User: My target is RuvC, a bacterial endonuclease that resolves Holliday junctions.

Target sequence: MVIIGIDPGTTAIGYGVIEKNGAALKPLAYGVIETSGNQAEKLMEVDRRVAELIKKYKPELAAVETLYFSTNKKTAIAVAEARGVITLAVKRAGIRLMEFSPNNVKSVVTGDGQADKQAVEKIVCLTLNIKKFGARDDAADALALAIRGAAERIVVSD

Starting 70-residue minibinder: MRMRFGEIGDLTAIALENSDGDRVSVHVRDRRTGTLYKANLPYEDVREAMSDDEEAFEELARRVYEELSQ

Predicted starting complex, target first:
Amino acid sequence: MVIIGIDPGTTAIGYGVIEKNGAALKPLAYGVIETSGNQAEKLMEVDRRVAELIKKYKPELAAVETLYFSTNKKTAIAVAEARGVITLAVKRAGIRLMEFSPNNVKSVVTGDGQADKQAVEKIVCLTLNIKKFGARDDAADALALAIRGAAERIVVSD
Amino acid sequence: MRMRFGEIGDLTAIALENSDGDRVSVHVRDRRTGTLYKANLPYEDVREAMSDDEEAFEELARRVYEELSQ
């Protein structure tokens, strides 16, 4: 079973793709999507890059972060727009979409809903057997989302 | 927030003290199978493993593995 986690941040969109075989988890890909230009150009690139990941890895489940209120209105709008594009790309591909809060992801993955970024990254790397991470924390957050999605019990009757 | 990390034979382990300081999450990966074992324990039960006591940390990791891998 292949799971993709996508974390739309303010400056970059983290992605993490994992494979689940029984209790074992394996990383397939992870990184960040960086965009430039006006908002329409950024959203076009997000759509293109997400579609490429879907085509290459054929995930059966996509995990995204639940949208929250933000104190920065401009940032919140940009994140919501990117998240809308990601959601549409996932649903158009017929992939099951699940949403998780940041605290739930941290609680399930680390055992501490208030874990800091260093703890999240360390435990993600332990979970996936990543020796040298080398990527931005946006990618670690996206991998944590994928791990959280992998822990969910999937009802196959759908 | 206090965290321990180590390799113990075929095991790789992390112990993470939660933000409230009363519990410890122990994550043990068996490098042979790729299986991850997890336990959540009262801090008082694992206090020495969270200190500089390397042997206590190794014993905690092995115990979690042995209890959950059966």

Where does the binder sit?

Expert: Its sheet covers a helix bearing target A119, K122, I123 and L126, and reaches the neighbouring target stretch from V108 to Q114. All structures and binding effects here are computed, not measured.

User: How does K38I alter recognition of the target?

Expert: Predicted recognition worsens sharply. Binder K38, on strand 4, hydrogen-bonds to the backbone of target V108. Isoleucine's side chain cannot, which may explain why no reliable pose emerges.

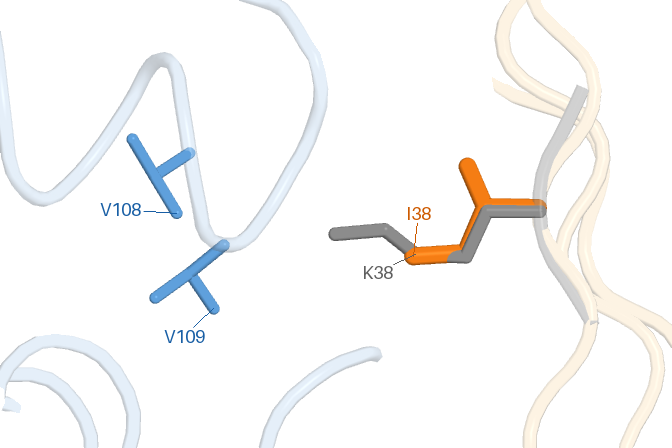
K38I overlaid on the earlier pose near target V108 and V109, with the old side chain gray, the new orange and target residues blue. Only one of the repeated predictions is pictured each time, with dashes for its possible hydrogen bonds; the text counts only contacts that most of the models share.

User: Should we expect E7D to improve the binder?

Expert: No, expect no meaningful change. Neither acid at this strand 1 position steadily touches the target, so the start remains the running best.

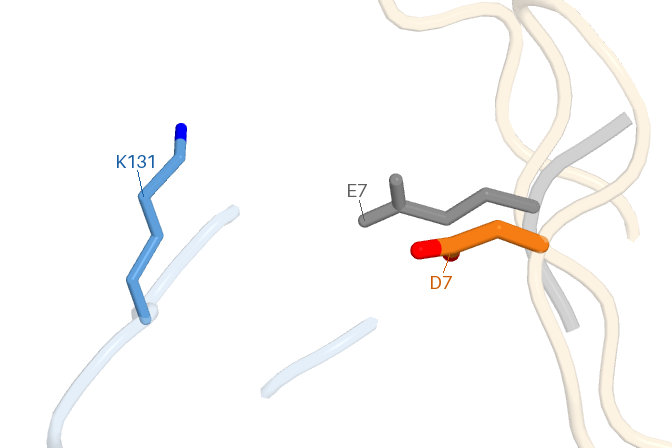
E7D near target K131.

User: Would S19H+H27W hurt the binder's grip?

Expert: No, predicted binding holds steady, and the pair is not kept. Loop residue H19 retains the binder's backbone hydrogen bond to target D112, while its side chain bonds to target Q114 instead. On strand 3, tryptophan adds packing against target L126 but loses histidine's bond to the target T110 backbone.

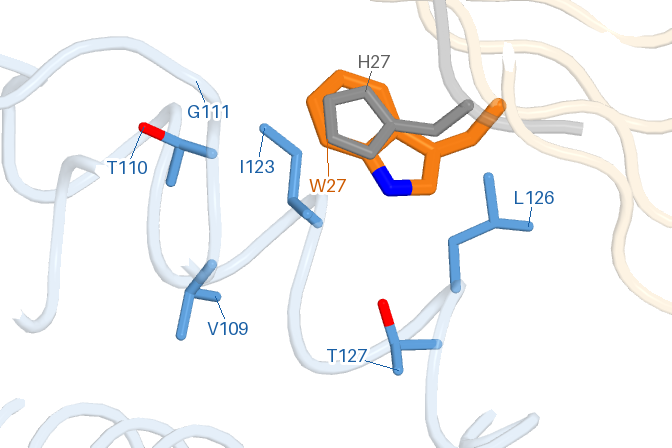
H27W among target T110, I123 and L126.

User: What does E7L+A13E do to recognition?

Expert: It is predicted to deteriorate greatly, leaving no dependable pose. Neither original residue, on strands 1 and 2, steadily touches the target, so contacts don't explain this.

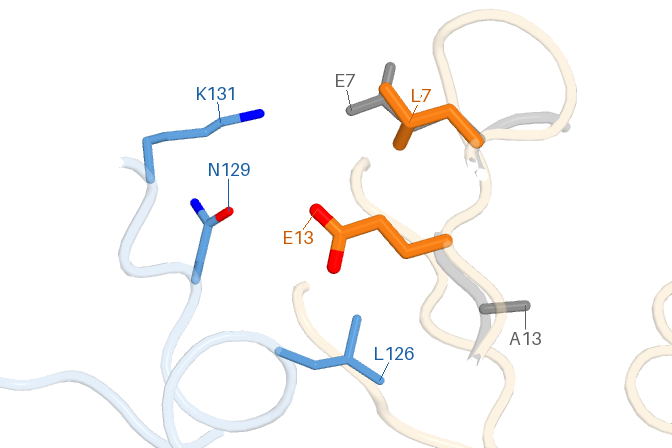
E7L+A13E overlaid on the earlier pose near target L126, N129 and K131.

User: Would I14N be an improvement?

Expert: No, expect a steep decline. Binder I14, on strand 2, nestles against target K122, I123 and L126. Polar asparagine probably suits that greasy patch poorly, and the binder's placement becomes uncertain.

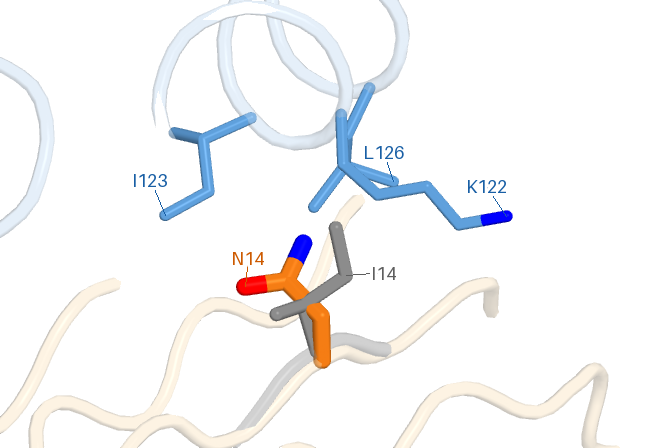
I14N overlaid on the earlier pose against target K122, I123 and L126.

User: Would H27W alone loosen the grip?

Expert: Yes, modelled binding weakens. Histidine's bond to target T110 disappears, as do bonds from binder S25, R29 and K38, although R29 gains one to the target T127 backbone. The bulky ring may displace its neighbours, and S19H apparently offsets the cost in the paired variant.

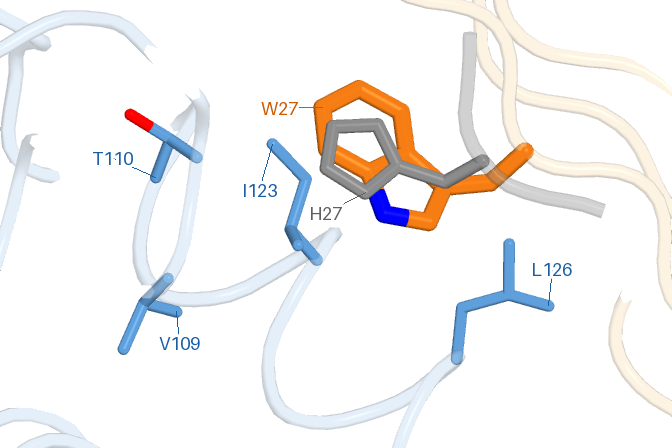
H27W beside target V109, T110, I123 and L126.

User: How does F5W+H27I+R29A affect recognition?

Expert: Computed recognition falls sharply, with no trustworthy pose. Binder F5 only grazes target K122, but H27 and R29 on strand 3 hydrogen-bond to target T110 and N129. Losing those polar groups may matter, though no mutation is isolated.

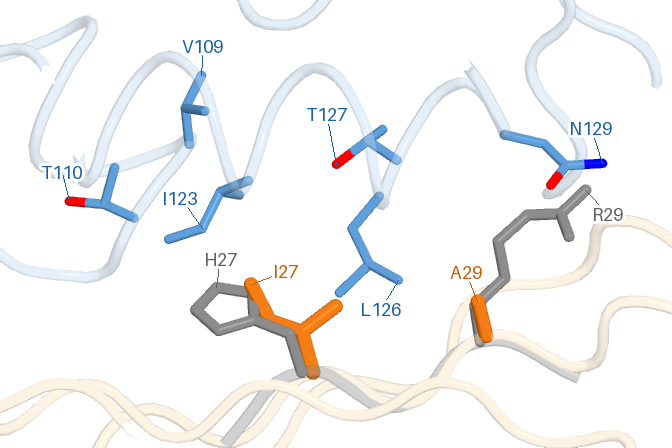
H27I+R29A near target T110, L126 and N129.

User: Should M1R+E17Y+R29I help?

Expert: No, expect a decline, and an uncertain pose. Binder M1 and E17 have little target contact here, so losing R29's bond to target N129 is a plausible but unproven cause.

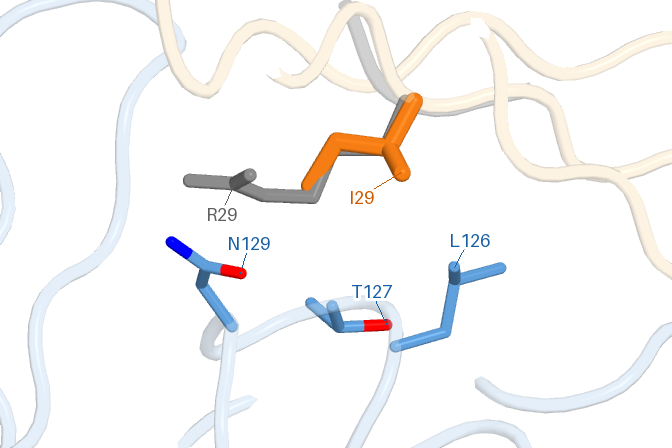
R29I near target L126, T127 and N129.

User: Would E7D+L36W weaken binding?

Expert: Yes, severely, in the prediction, with no settled placement. Binder L36, on strand 4, rests against target L126 and T127. Since E7D alone is neutral, the likelier problem is tryptophan's bulk.

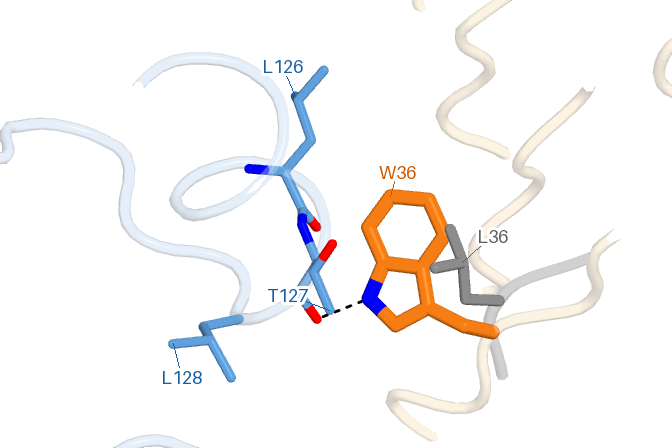
L36W beside target L126, T127 and L128.

User: How does recognition respond to M3R+A13T+R29W?

Expert: It is predicted to be far worse, without a reliable pose. Binder M3, on strand 1, lies against target A119 and K122, where arginine could meet charge repulsion. R29's polar end also goes, so blame cannot be assigned.

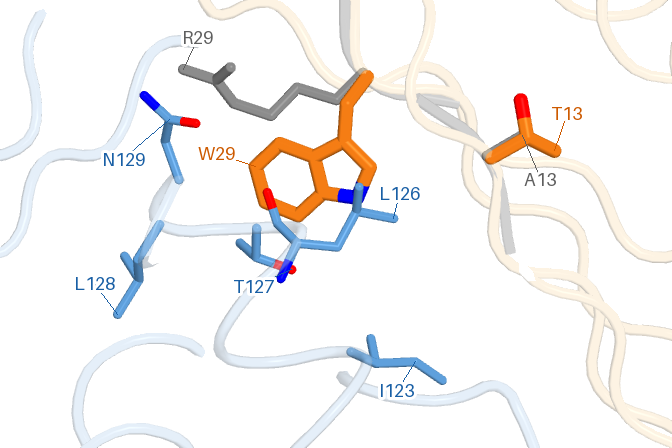
A13T+R29W overlaid on the earlier pose near target I123, L126 and N129.

User: Can we expect a gain from I14T+E17N+S19N?

Expert: No, expect a large loss and no clear docking. Threonine offers the target helix less hydrophobic surface than binder I14, while replacing S19 may disturb bonding to target D112. Either could contribute.

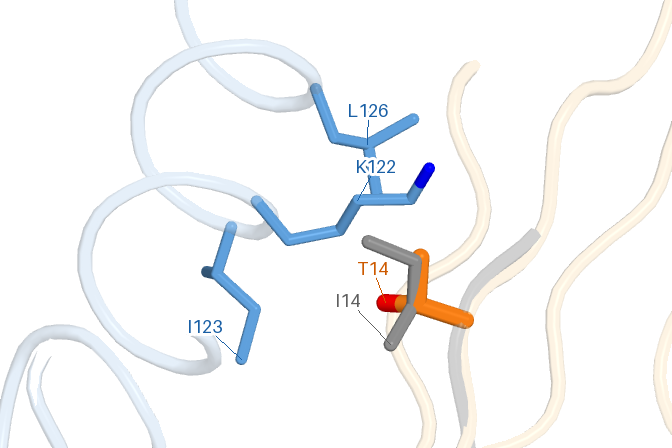
I14T overlaid on the earlier pose against target K122, I123 and L126.

User: Would L16H+S19N hurt the grip?

Expert: Yes, predicted binding is much weaker, and the pose is unresolved. Binder L16, on strand 2, contacts target T110 and A119. Histidine may be too polar there, though the loop mutation confounds that reading.

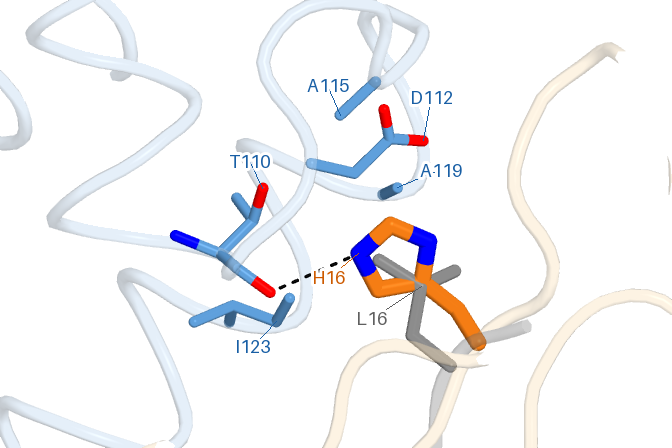
L16H near target T110, D112 and A119.

User: How does N18T+S19D change recognition?

Expert: Modelled recognition drops steeply, with no convincing pose. Both original loop residues contact target D112, and aspartate would put a negative charge beside that acid, plausibly repelling it.

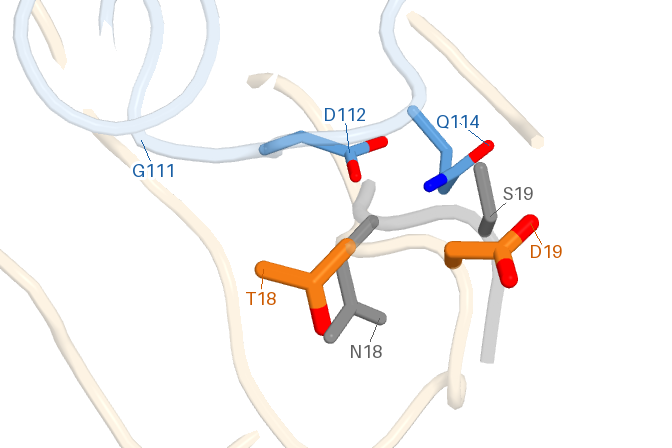
N18T+S19D near target G111, D112 and Q114.

User: Should F5E+T35V improve the binder?

Expert: Yes, improvement is expected, and this becomes the running best. On strand 1, glutamate forms a salt bridge with target K122, which phenylalanine only brushes. On strand 4, valine turns a marginal contact with target A23 into packing. Either or both may help.

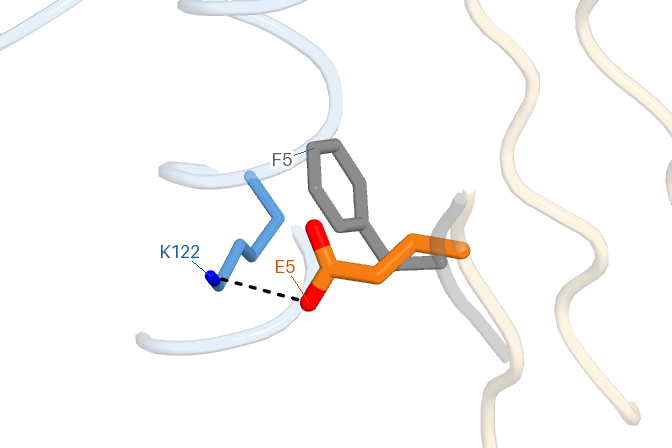
F5E beside target K122.

User: Would adding I14Y+S19R cost any grip?

Expert: Yes, computed binding weakens greatly, and placement is unreliable. Tyrosine may be too large for binder I14's spot on the target helix, while arginine may disrupt the loop's fit against target D112.

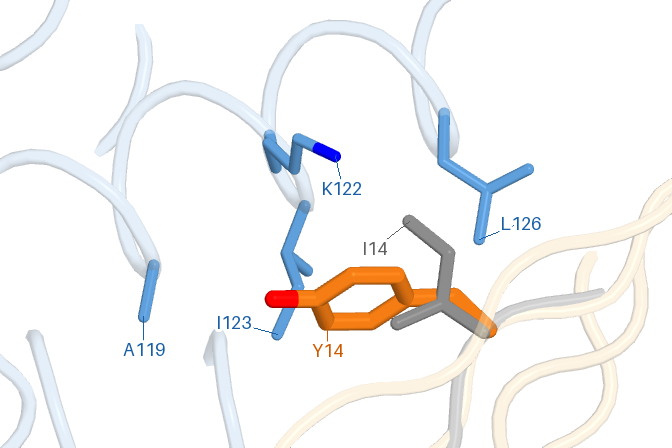
I14Y among target A119, K122, I123 and L126.

User: What does S25I do to recognition?

Expert: Predicted recognition improves, so S25I joins the running best. This strand 3 position trades a hydrogen bond to the target T110 backbone for packing against target G111, and binder S19 gains a bond to the target Q114 backbone. Glycine leaves its backbone exposed, which isoleucine may cover well.

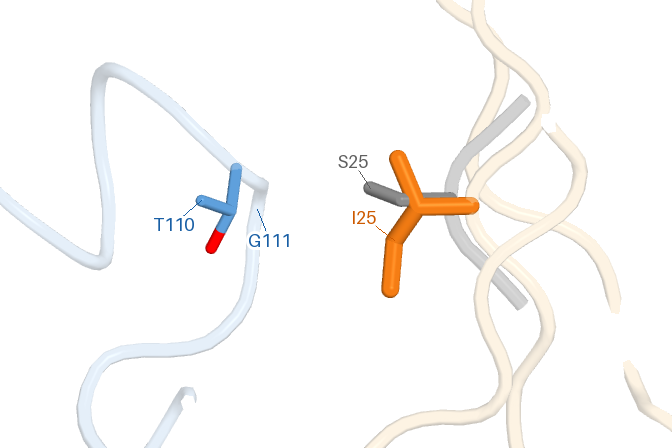
S25I beside target T110 and G111.

User: Should we expect better from R29H+K38L?

Expert: No, expect a major decline, with no dependable pose. Binder R29 now hydrogen-bonds to target L126 and N129, and binder K38 to target V108. Histidine probably lacks the reach, and leucine's side chain has no donor.

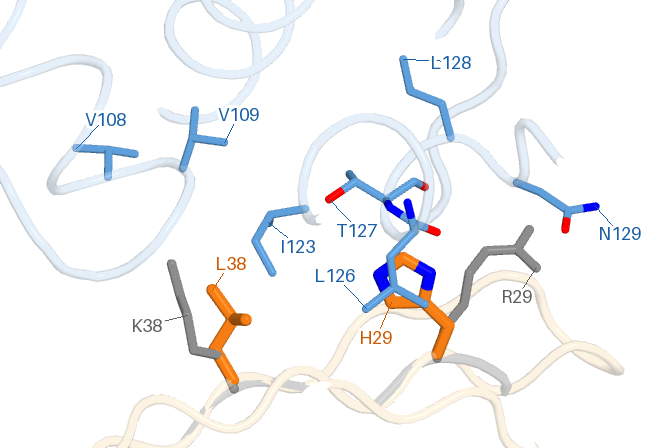
R29H+K38L overlaid on the earlier pose near target V108, L126 and N129.

User: Would E5R hurt binding?

Expert: Yes, it is predicted to weaken. The salt bridge to target K122 disappears and arginine finds no steady contact, suggesting that negative charge is useful here.

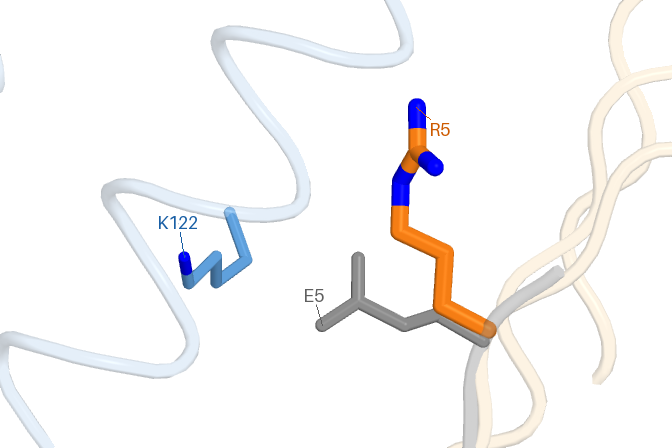
E5R near target K122.

User: How does T12E+E48R+E66R alter recognition?

Expert: Modelled recognition improves, and all three are kept. On strand 2, glutamate exchanges threonine's packing against target L126 for a salt bridge with target K131. The arginines, on the binder's helices, make no steady target contact, so the bridge is the likeliest explanation, though it is not isolated.

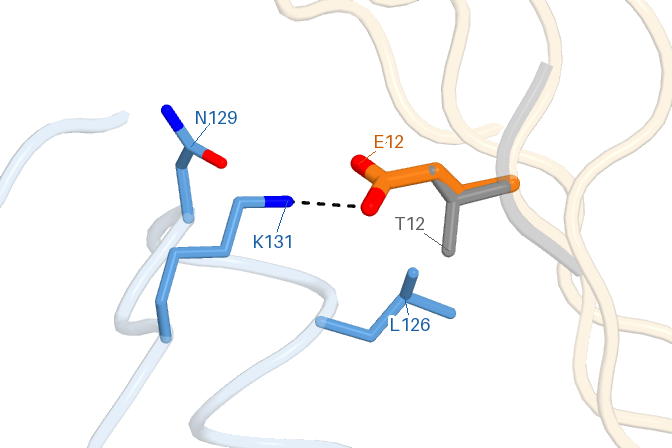
T12E near target L126, N129 and K131.

User: Which design is best overall?

Expert: The one carrying F5E+T12E+S25I+T35V+E48R+E66R, predicted to be far better than the start, with a confidently modelled interface.

Final sequence: MRMREGEIGDLEAIALENSDGDRVIVHVRDRRTGVLYKANLPYEDVRRAMSDDEEAFEELARRVYRELSQ

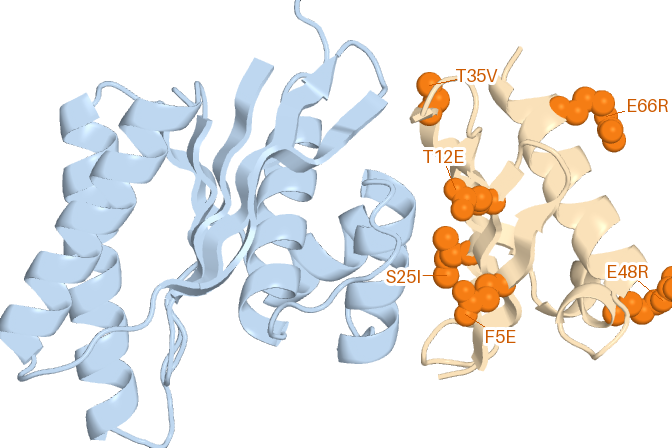
The final complex, with the target pale blue, the binder pale orange and side chains that differ from the start as orange spheres.

User: What does this target want from a binder?

Expert: The predictions favor a hydrophobic centre of moderately sized side chains: binder M3, I14, L16 and L36 against the target helix from A119 to T127. Branched binder residues I25 and V35 extend that packing to target G111 and A23.

Around it, they favor hydrogen bonds from binder S19 to target D112 and Q114, H27 to target T110, R29 to target L126 and N129, and K38 to target V108. Many of these involve the target's backbone, so length and geometry probably matter. Acids at binder positions 5 and 12 complement target K122 and K131.

They argue against polar or bulky aromatic replacements in the centre, like charges facing target K122 or D112, and removing the donors at binder positions 27, 29 and 38, although several of these warnings rest on combined mutations.